Recognition of a bacterial HNH endonuclease by a minibinder

The site on this bacterial HNH endonuclease posed a problem of mixed chemistry. Aromatic and aliphatic side chains lay among basic residues, amides and exposed backbone, so a partner had to cover nonpolar surface while satisfying the polar groups beside it.

Target sequence: MKLTKEQRNTLHQKYNGKCAYCGCDLPKKWHADHIEPIVRNWMDGTCEKPENENFENLNPACPSCNIQKNSYSLEQFRENIKEFVGSLNKYSTQYKFAKKYGLIEETEIEVKFYFEKL

Starting binder, 94 residues: QSAKERAKRDFKRLARRLMERHDNGEISSNDVVNGLAPFFLPAGGEPGPLGKHLSERRYFRVTRQLLRIAEAFDPDDDSEASELLYDFYDEQLQ

A model of the two together, with the target as the first chain:
């Protein structure tokens, strides 16, 4: 949806100028992210859940959180992040070597978004 | 036909469709990135269906390109992100 200047400013300040998910300072070119997805069919340009196209279903996000969350639900996004360490152990030689030499230590902490810690 | 070859065909078909819609002004560069990113970016601990067939170096290059487009995107001026998007598209269709 297209936001008015007032709506965009309100959204920017929803979490005090921080990305809802990672808590970084929002860059100038931040994104309005659908908390619950509209589920696009990219080939025909339709969406399955147009009812989710509303201002209350928006969070302010930095570009990296926005593209990584993509069209996933909030809980799917959390699950995806939780599984990244498994992916690094399986596919990344650099990660495995850094861990082998003690430069990286893995934890078992629960993934919590910035907005959930407030 | 292999899973890799199917993923490449599916990617090229979708990429051409999304770029057509972008050229027509129907969607933004960010929309195109969001449509194409799942072919590369990881979900559930696995890279996307094309990402998992890339060398580590090419994987980092592709994911960095996608992030650069997203970082350049301005909803009021799509020109910078669009330029980066076309560079990415031309490279992937080579």
């Amino acid at each position: 949806m297209k936001l008015t200047k007032e709506q965009r400013n309100t959204l920017h300040q929803k979490y005090n100028g921080k990305c809802a998910y990672c808590g970084c300072d929002l860059p100038k070119k931040w994104h309005a992210d659908h908390i619950e997805p509209i589920v696009r069919n990219w080939m025909d340009g339709t969406c399955e859940k147009p009812e989710n196209e509303n201002f209350e279903n928006l969070n302010p996000a930095c570009p990296s959180c926005n593209i990584q969350k993509n069209s996933y639900s909030l809980e799917q996004f959390r699950e995806n992040i939780k599984e990244f360490v498994g992916s690094l152990n399986k596919y990344s030689t650099q990660y495995k070597f850094a861990k082998k030499y003690g430069l990286i230590e893995e934890t078992e902490i629960e993934v919590k978004f910035y907005f959930e810690k407030l | 036909q292999s899973a890799k070859e199917r993923a490449k065909r599916d990617f090229k078909r979708l990429a051409r469709r999304l770029m057509e819609r972008h050229d027509n002004g129907e969607i933004s560069s960010n929309d195109v990135v969001n449509g194409l990113a799942p072919f590369f970016l990881p979900a559930g601990g696995e890279p996307g269906p094309l990402g998992k067939h890339l060398s580590e170096r090419r994987y980092f290059r592709v994911t960095r390109q996608l992030l650069r487009i997203a970082e350049a995107f301005d909803p009021d001026d799509d020109s910078e992100a669009s330029e980066l998007l076309y560079d990415f598209y031309d490279e992937q269709l080579q």

In the starting complex, the binder's first two helices met target W42 and M43, and the following loop ran past target Q68, F84 and Y91. The end of helix 3 lay against target K29, H31 and P63. All structures were computed, and the effect of each edit was inferred from them rather than measured. Each variant was compared with the reference, the best design up to that point. Residues belong to the binder unless marked as the target's.

1. Computationally, the binder carrying Q1M bound favorably compared with the starting design. Neither glutamine nor methionine at the amino terminus kept a steady contact with the target, so the contacts did not explain the gain. The variant became the reference.

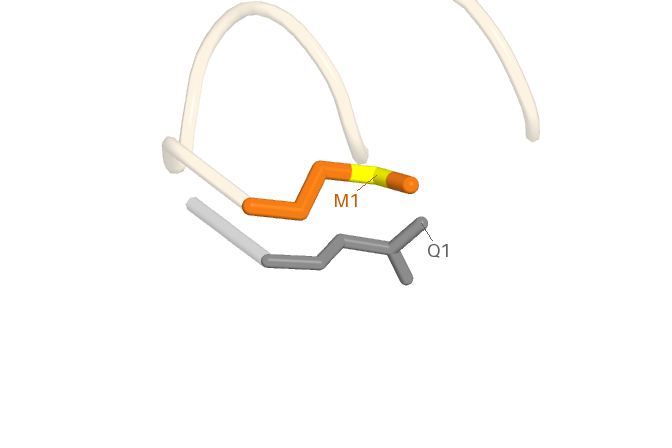
Q1M, with the old side chain gray and the new one orange; target residues, blue in other close-ups, are too distant to appear. Dashes in these pictures mark polar contacts in a single prediction; only those that persist from model to model count as bonds in the text.

2. Due to N30L, the predicted interaction was reinforced. In helix 2, N30 had hydrogen-bonded to target H31. Leucine instead rested against that residue, and A70 gained contact with target I67. Nonpolar cover probably served this patch better than a hydrogen bond for which water could compete. The edit was carried forward.

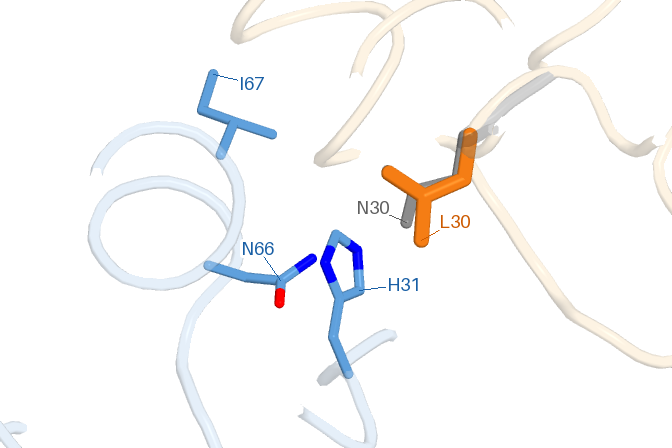
N30L beside target H31, N66 and I67.

3. With A72D, binding was expected to stay level with the reference. This position at the end of helix 3 bonded to target K29 through its backbone, which either residue could supply. A new hydrogen bond from the G44 backbone to target E83 brought no evident benefit, and A72 was retained.

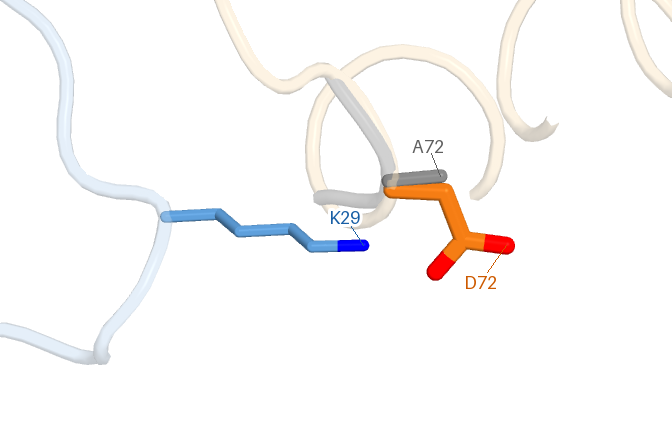
A72D beside target K29.

4. The E71M variant was compared with the reference, and its predicted binding was judged worse. Both side chains lay against target P63 from helix 3, leaving the loss unexplained by contacts. The carboxylate may have suited a neighborhood that included the basic target K29. E71 stayed.

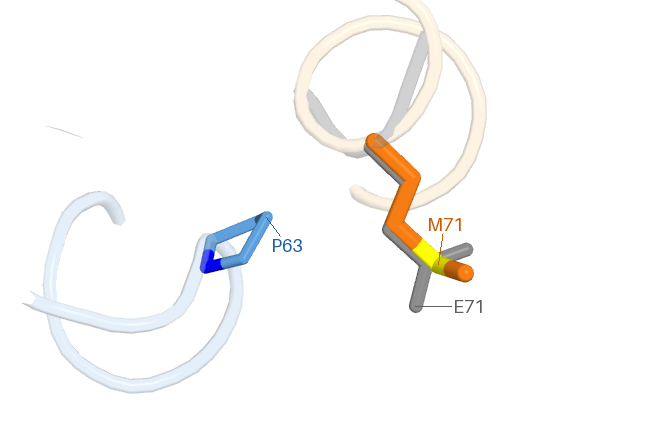
E71M beside target P63.

5. In this model, G35K appeared to leave the binder far worse at binding the target. G35, in helix 2, had only grazed target W42. Lysine pressed against it, while N34 lost that residue, R13 lost target M43, and R17 lost its hydrogen bond to the target M43 backbone. Despite gains elsewhere, the added bulk seemed to unseat this target loop. Glycine was kept.

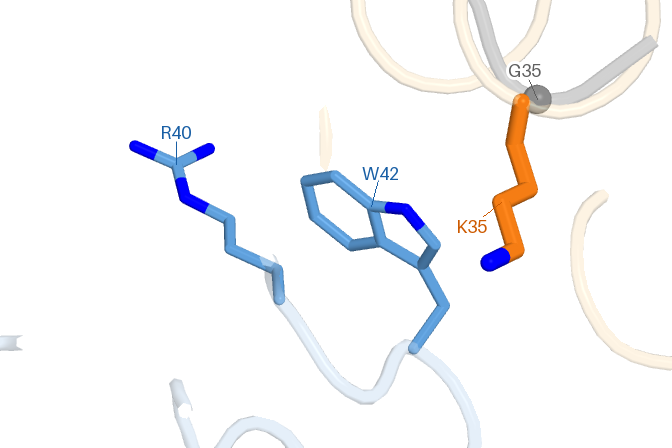
G35K beside target R40 and W42.

6. The variant combining D31S, A43Q and P75L was built from the reference and was predicted to be much the weaker binder. In helix 2, serine preserved contact with target W42 but gave up the salt bridge to target R40. In the loops, Q43 added a hydrogen bond to target Y72, and L75 settled against target R8. The missing ion pair was a plausible cause, though it was not isolated. None of the edits was kept.

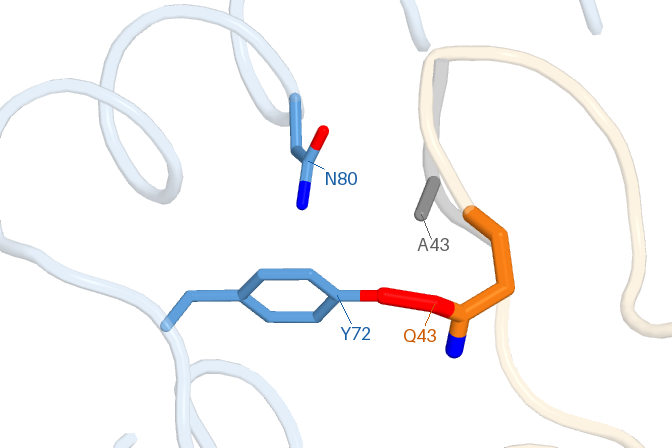
A43Q beside target Y72 and N80.

7. Computationally, the binder carrying L30V, E71D and D76I bound very unfavorably compared with the reference. The shorter V30 and D71 still reached target H31 and P63, respectively, but loop residue 76 lost its salt bridge to target K2. P38 also parted from target N70, and L41 from target I67 and Q68. The damage could not be assigned to one edit, and the reference stood.

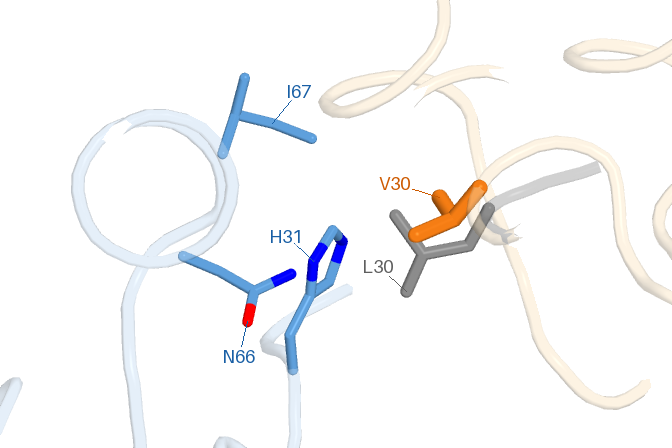
L30V beside target H31, N66 and I67.

8. With P42H, the modelled interaction was undisturbed. Histidine preserved this loop position's backbone hydrogen bond to target Q68 and its contact with target F84, and also reached target S87. Either ring apparently sufficed, and proline remained.

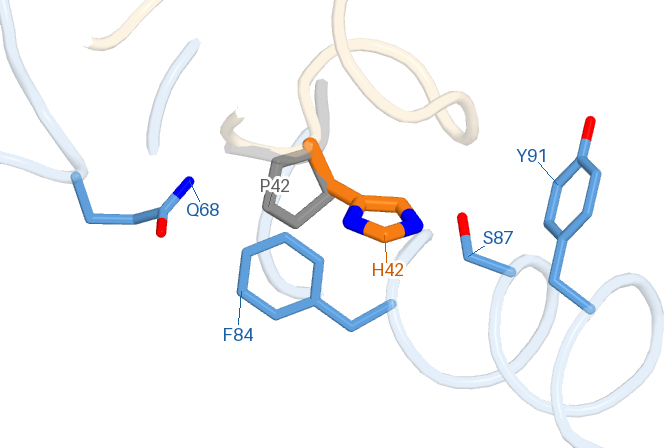
P42H beside target Q68, F84, S87 and Y91.

9. Once G35F was introduced, binding was expected to decrease relative to the reference. Phenylalanine lay against target R40 and W42, but D31 lost its packing with target W42, and R13 and L14 lost target M43. Because an aromatic and a charged replacement had both fared poorly, crowding was the likely common cause. The edit was dropped.

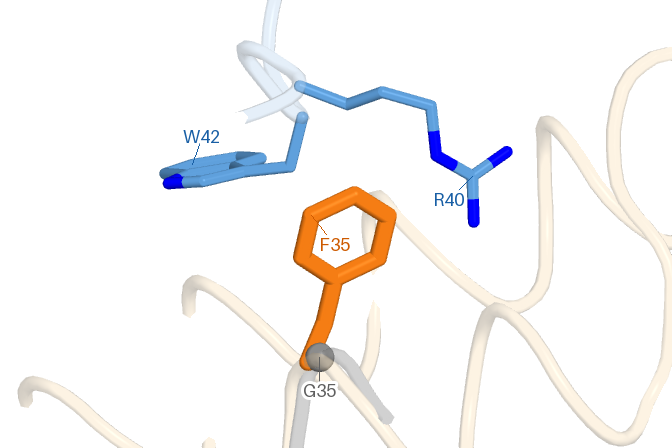
G35F beside target R40 and W42.

10. The variant with P42Y, P47L and A70W was weighed against the reference, and its predicted binding was judged far worse. Y42 exchanged the backbone hydrogen bond to target Q68 for a bond to the backbone of target E83. L47 still touched target Y91, and W70 in helix 3 added packing with target H31 and a hydrogen bond to target N66. However, E46 lost its salt bridge to target K90 and its hydrogen bond to target Y91, suggesting that the combination had shifted the binder's loop. All three edits were set aside.

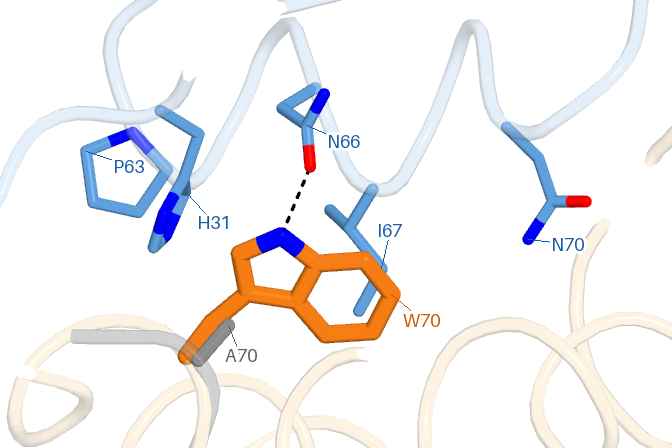
A70W beside target H31, P63, N66, I67 and N70.

11. In this model, R21K, L41E and E71R together appeared to leave the binder far worse at binding. The variant could not be placed reliably, so its contacts were unknown. In the reference, R21 in helix 1 had bonded to the backbone of target W42, loop residue L41 had covered target I67 and Q68, and E71 had met target P63. Removing a guanidinium group, charging a nonpolar contact and reversing a charge could each have contributed. The reference was unchanged.

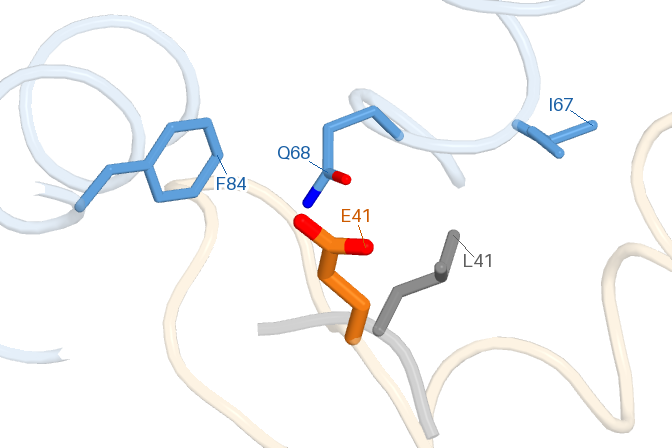
L41E, with the variant laid onto the reference pose, beside target I67, Q68 and F84.

12. The variant bearing A72D, F73Q and D74Q was built from the reference, and it was computed to be much the weaker binder. Contacts from these positions to target K29 and H31 persisted, although A70 lost target I67. Since A72D alone had been neutral, suspicion fell on the two loop edits or the combination. F73 may have braced the local fold, and D74 may have complemented the charge of target K29. Nothing was carried forward.

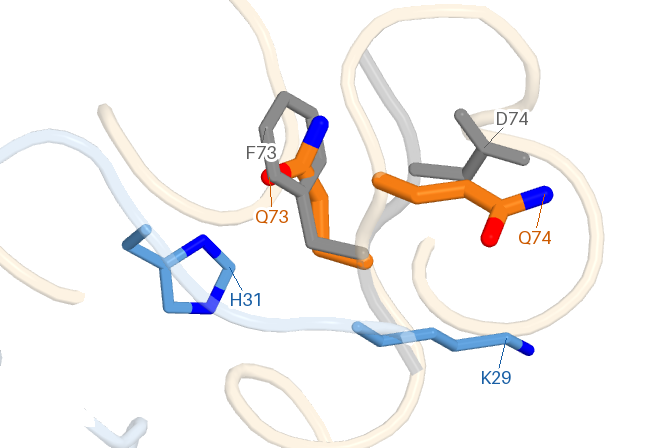
F73Q and D74Q beside target K29 and H31.

13. Computationally, the binder carrying E71A bound unfavorably compared with the reference. Alanine still touched target P63, as methionine had. Losses with both a small and a long nonpolar residue suggested that glutamate offered something beyond packing, perhaps its charge, and it was retained.

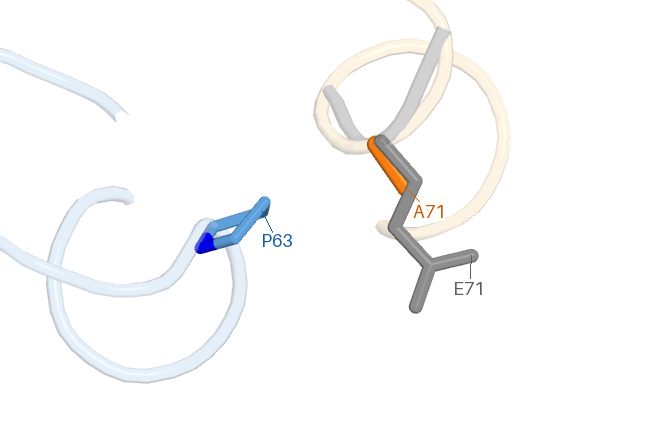
E71A beside target P63.

14. Due to I27V, N34L and P47W together, the predicted interaction was reinforced. Loop position 27 had no steady target contact before or after. In helix 2, L34 kept the contact with target W42 and the backbone hydrogen bond to target N70, while adding packing against target I67 and N70. W47 offered target Y91 a broader ring than proline had, and E56 gained a hydrogen bond to the backbone of target Q94. Fuller nonpolar cover was a reasonable explanation, though no edit was tested alone. This variant became the reference.

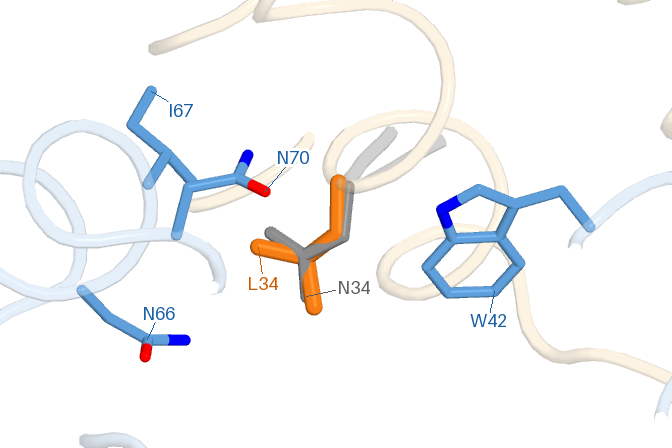
N34L beside target W42, N66, I67 and N70.

15. With F60N, binding was expected to remain level with the new reference. F60, in helix 3, had merely brushed target S92, and asparagine made no lasting contact, so the position appeared peripheral. Hydrogen bonding changed at G45 and E56 without evident net effect. F60 was kept.

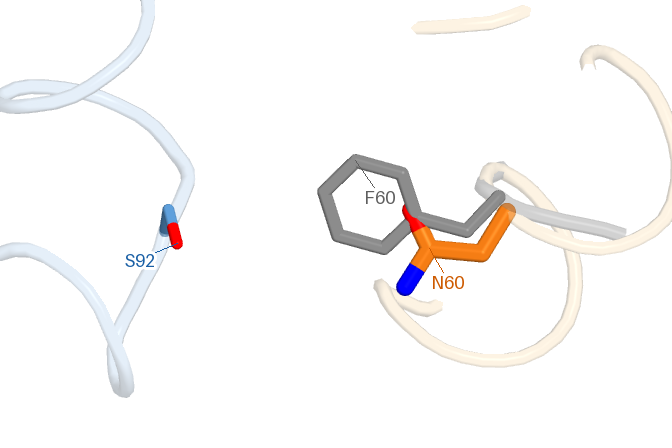
F60N beside target S92.

16. The variant with L30N, A43R and W47R was assessed against the reference, and its predicted binding was judged worse. N30 hydrogen-bonded to target H31 and N66, while the loop arginines maintained contact with target Y72 and Y91. P42 lost its packing with target Q68, and E56 its bond to target Q94. The result agreed with the earlier preference for L30, although the arginines may have shared responsibility. The edits were not adopted.

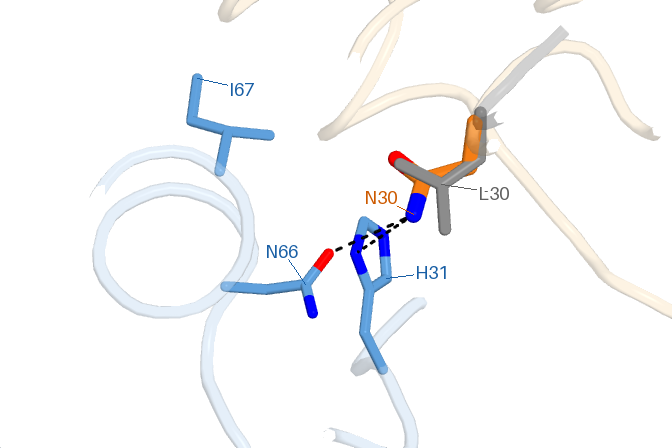
L30N beside target H31, N66 and I67.

The best design overall was variant 14, which carried Q1M, I27V, N30L, N34L and P47W. It was predicted to bind far better than the start, and its interface was modelled with confidence.

Final sequence: MSAKERAKRDFKRLARRLMERHDNGEVSSLDVVLGLAPFFLPAGGEWGPLGKHLSERRYFRVTRQLLRIAEAFDPDDDSEASELLYDFYDEQLQ

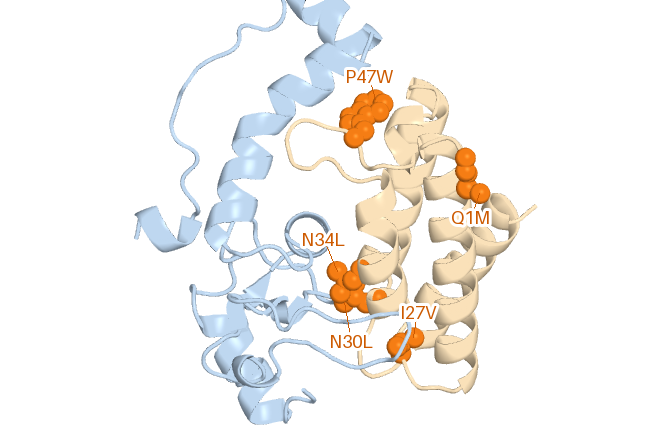
The final complex, with the target pale blue, the binder pale orange and the side chains that differ from the start as orange spheres.

For this target, the predictions favored nonpolar cover framed by polar anchors. Leucine was preferred to asparagine at position 30, against target H31. L34, between target W42 and I67, and W47, against target Y91, were supported as part of a group. L14, L18, L41 and L67 supplied further packing, while R17 and R21 held the backbone of target M43 and W42. The favored designs also kept acidic side chains at D31, E46 and E80, paired with target R40, K90 and K29, although none of these was tested alone.

The predictions disfavored bulk at position 35, where glycine appeared to leave room for target W42, and nonpolar replacements for E71. Combinations that disturbed the loop from L41 to E46, or altered F73 and D74, also fared poorly. Added contacts were not enough in themselves: the predictions favored them only where the surrounding packing and polar bonds largely survived.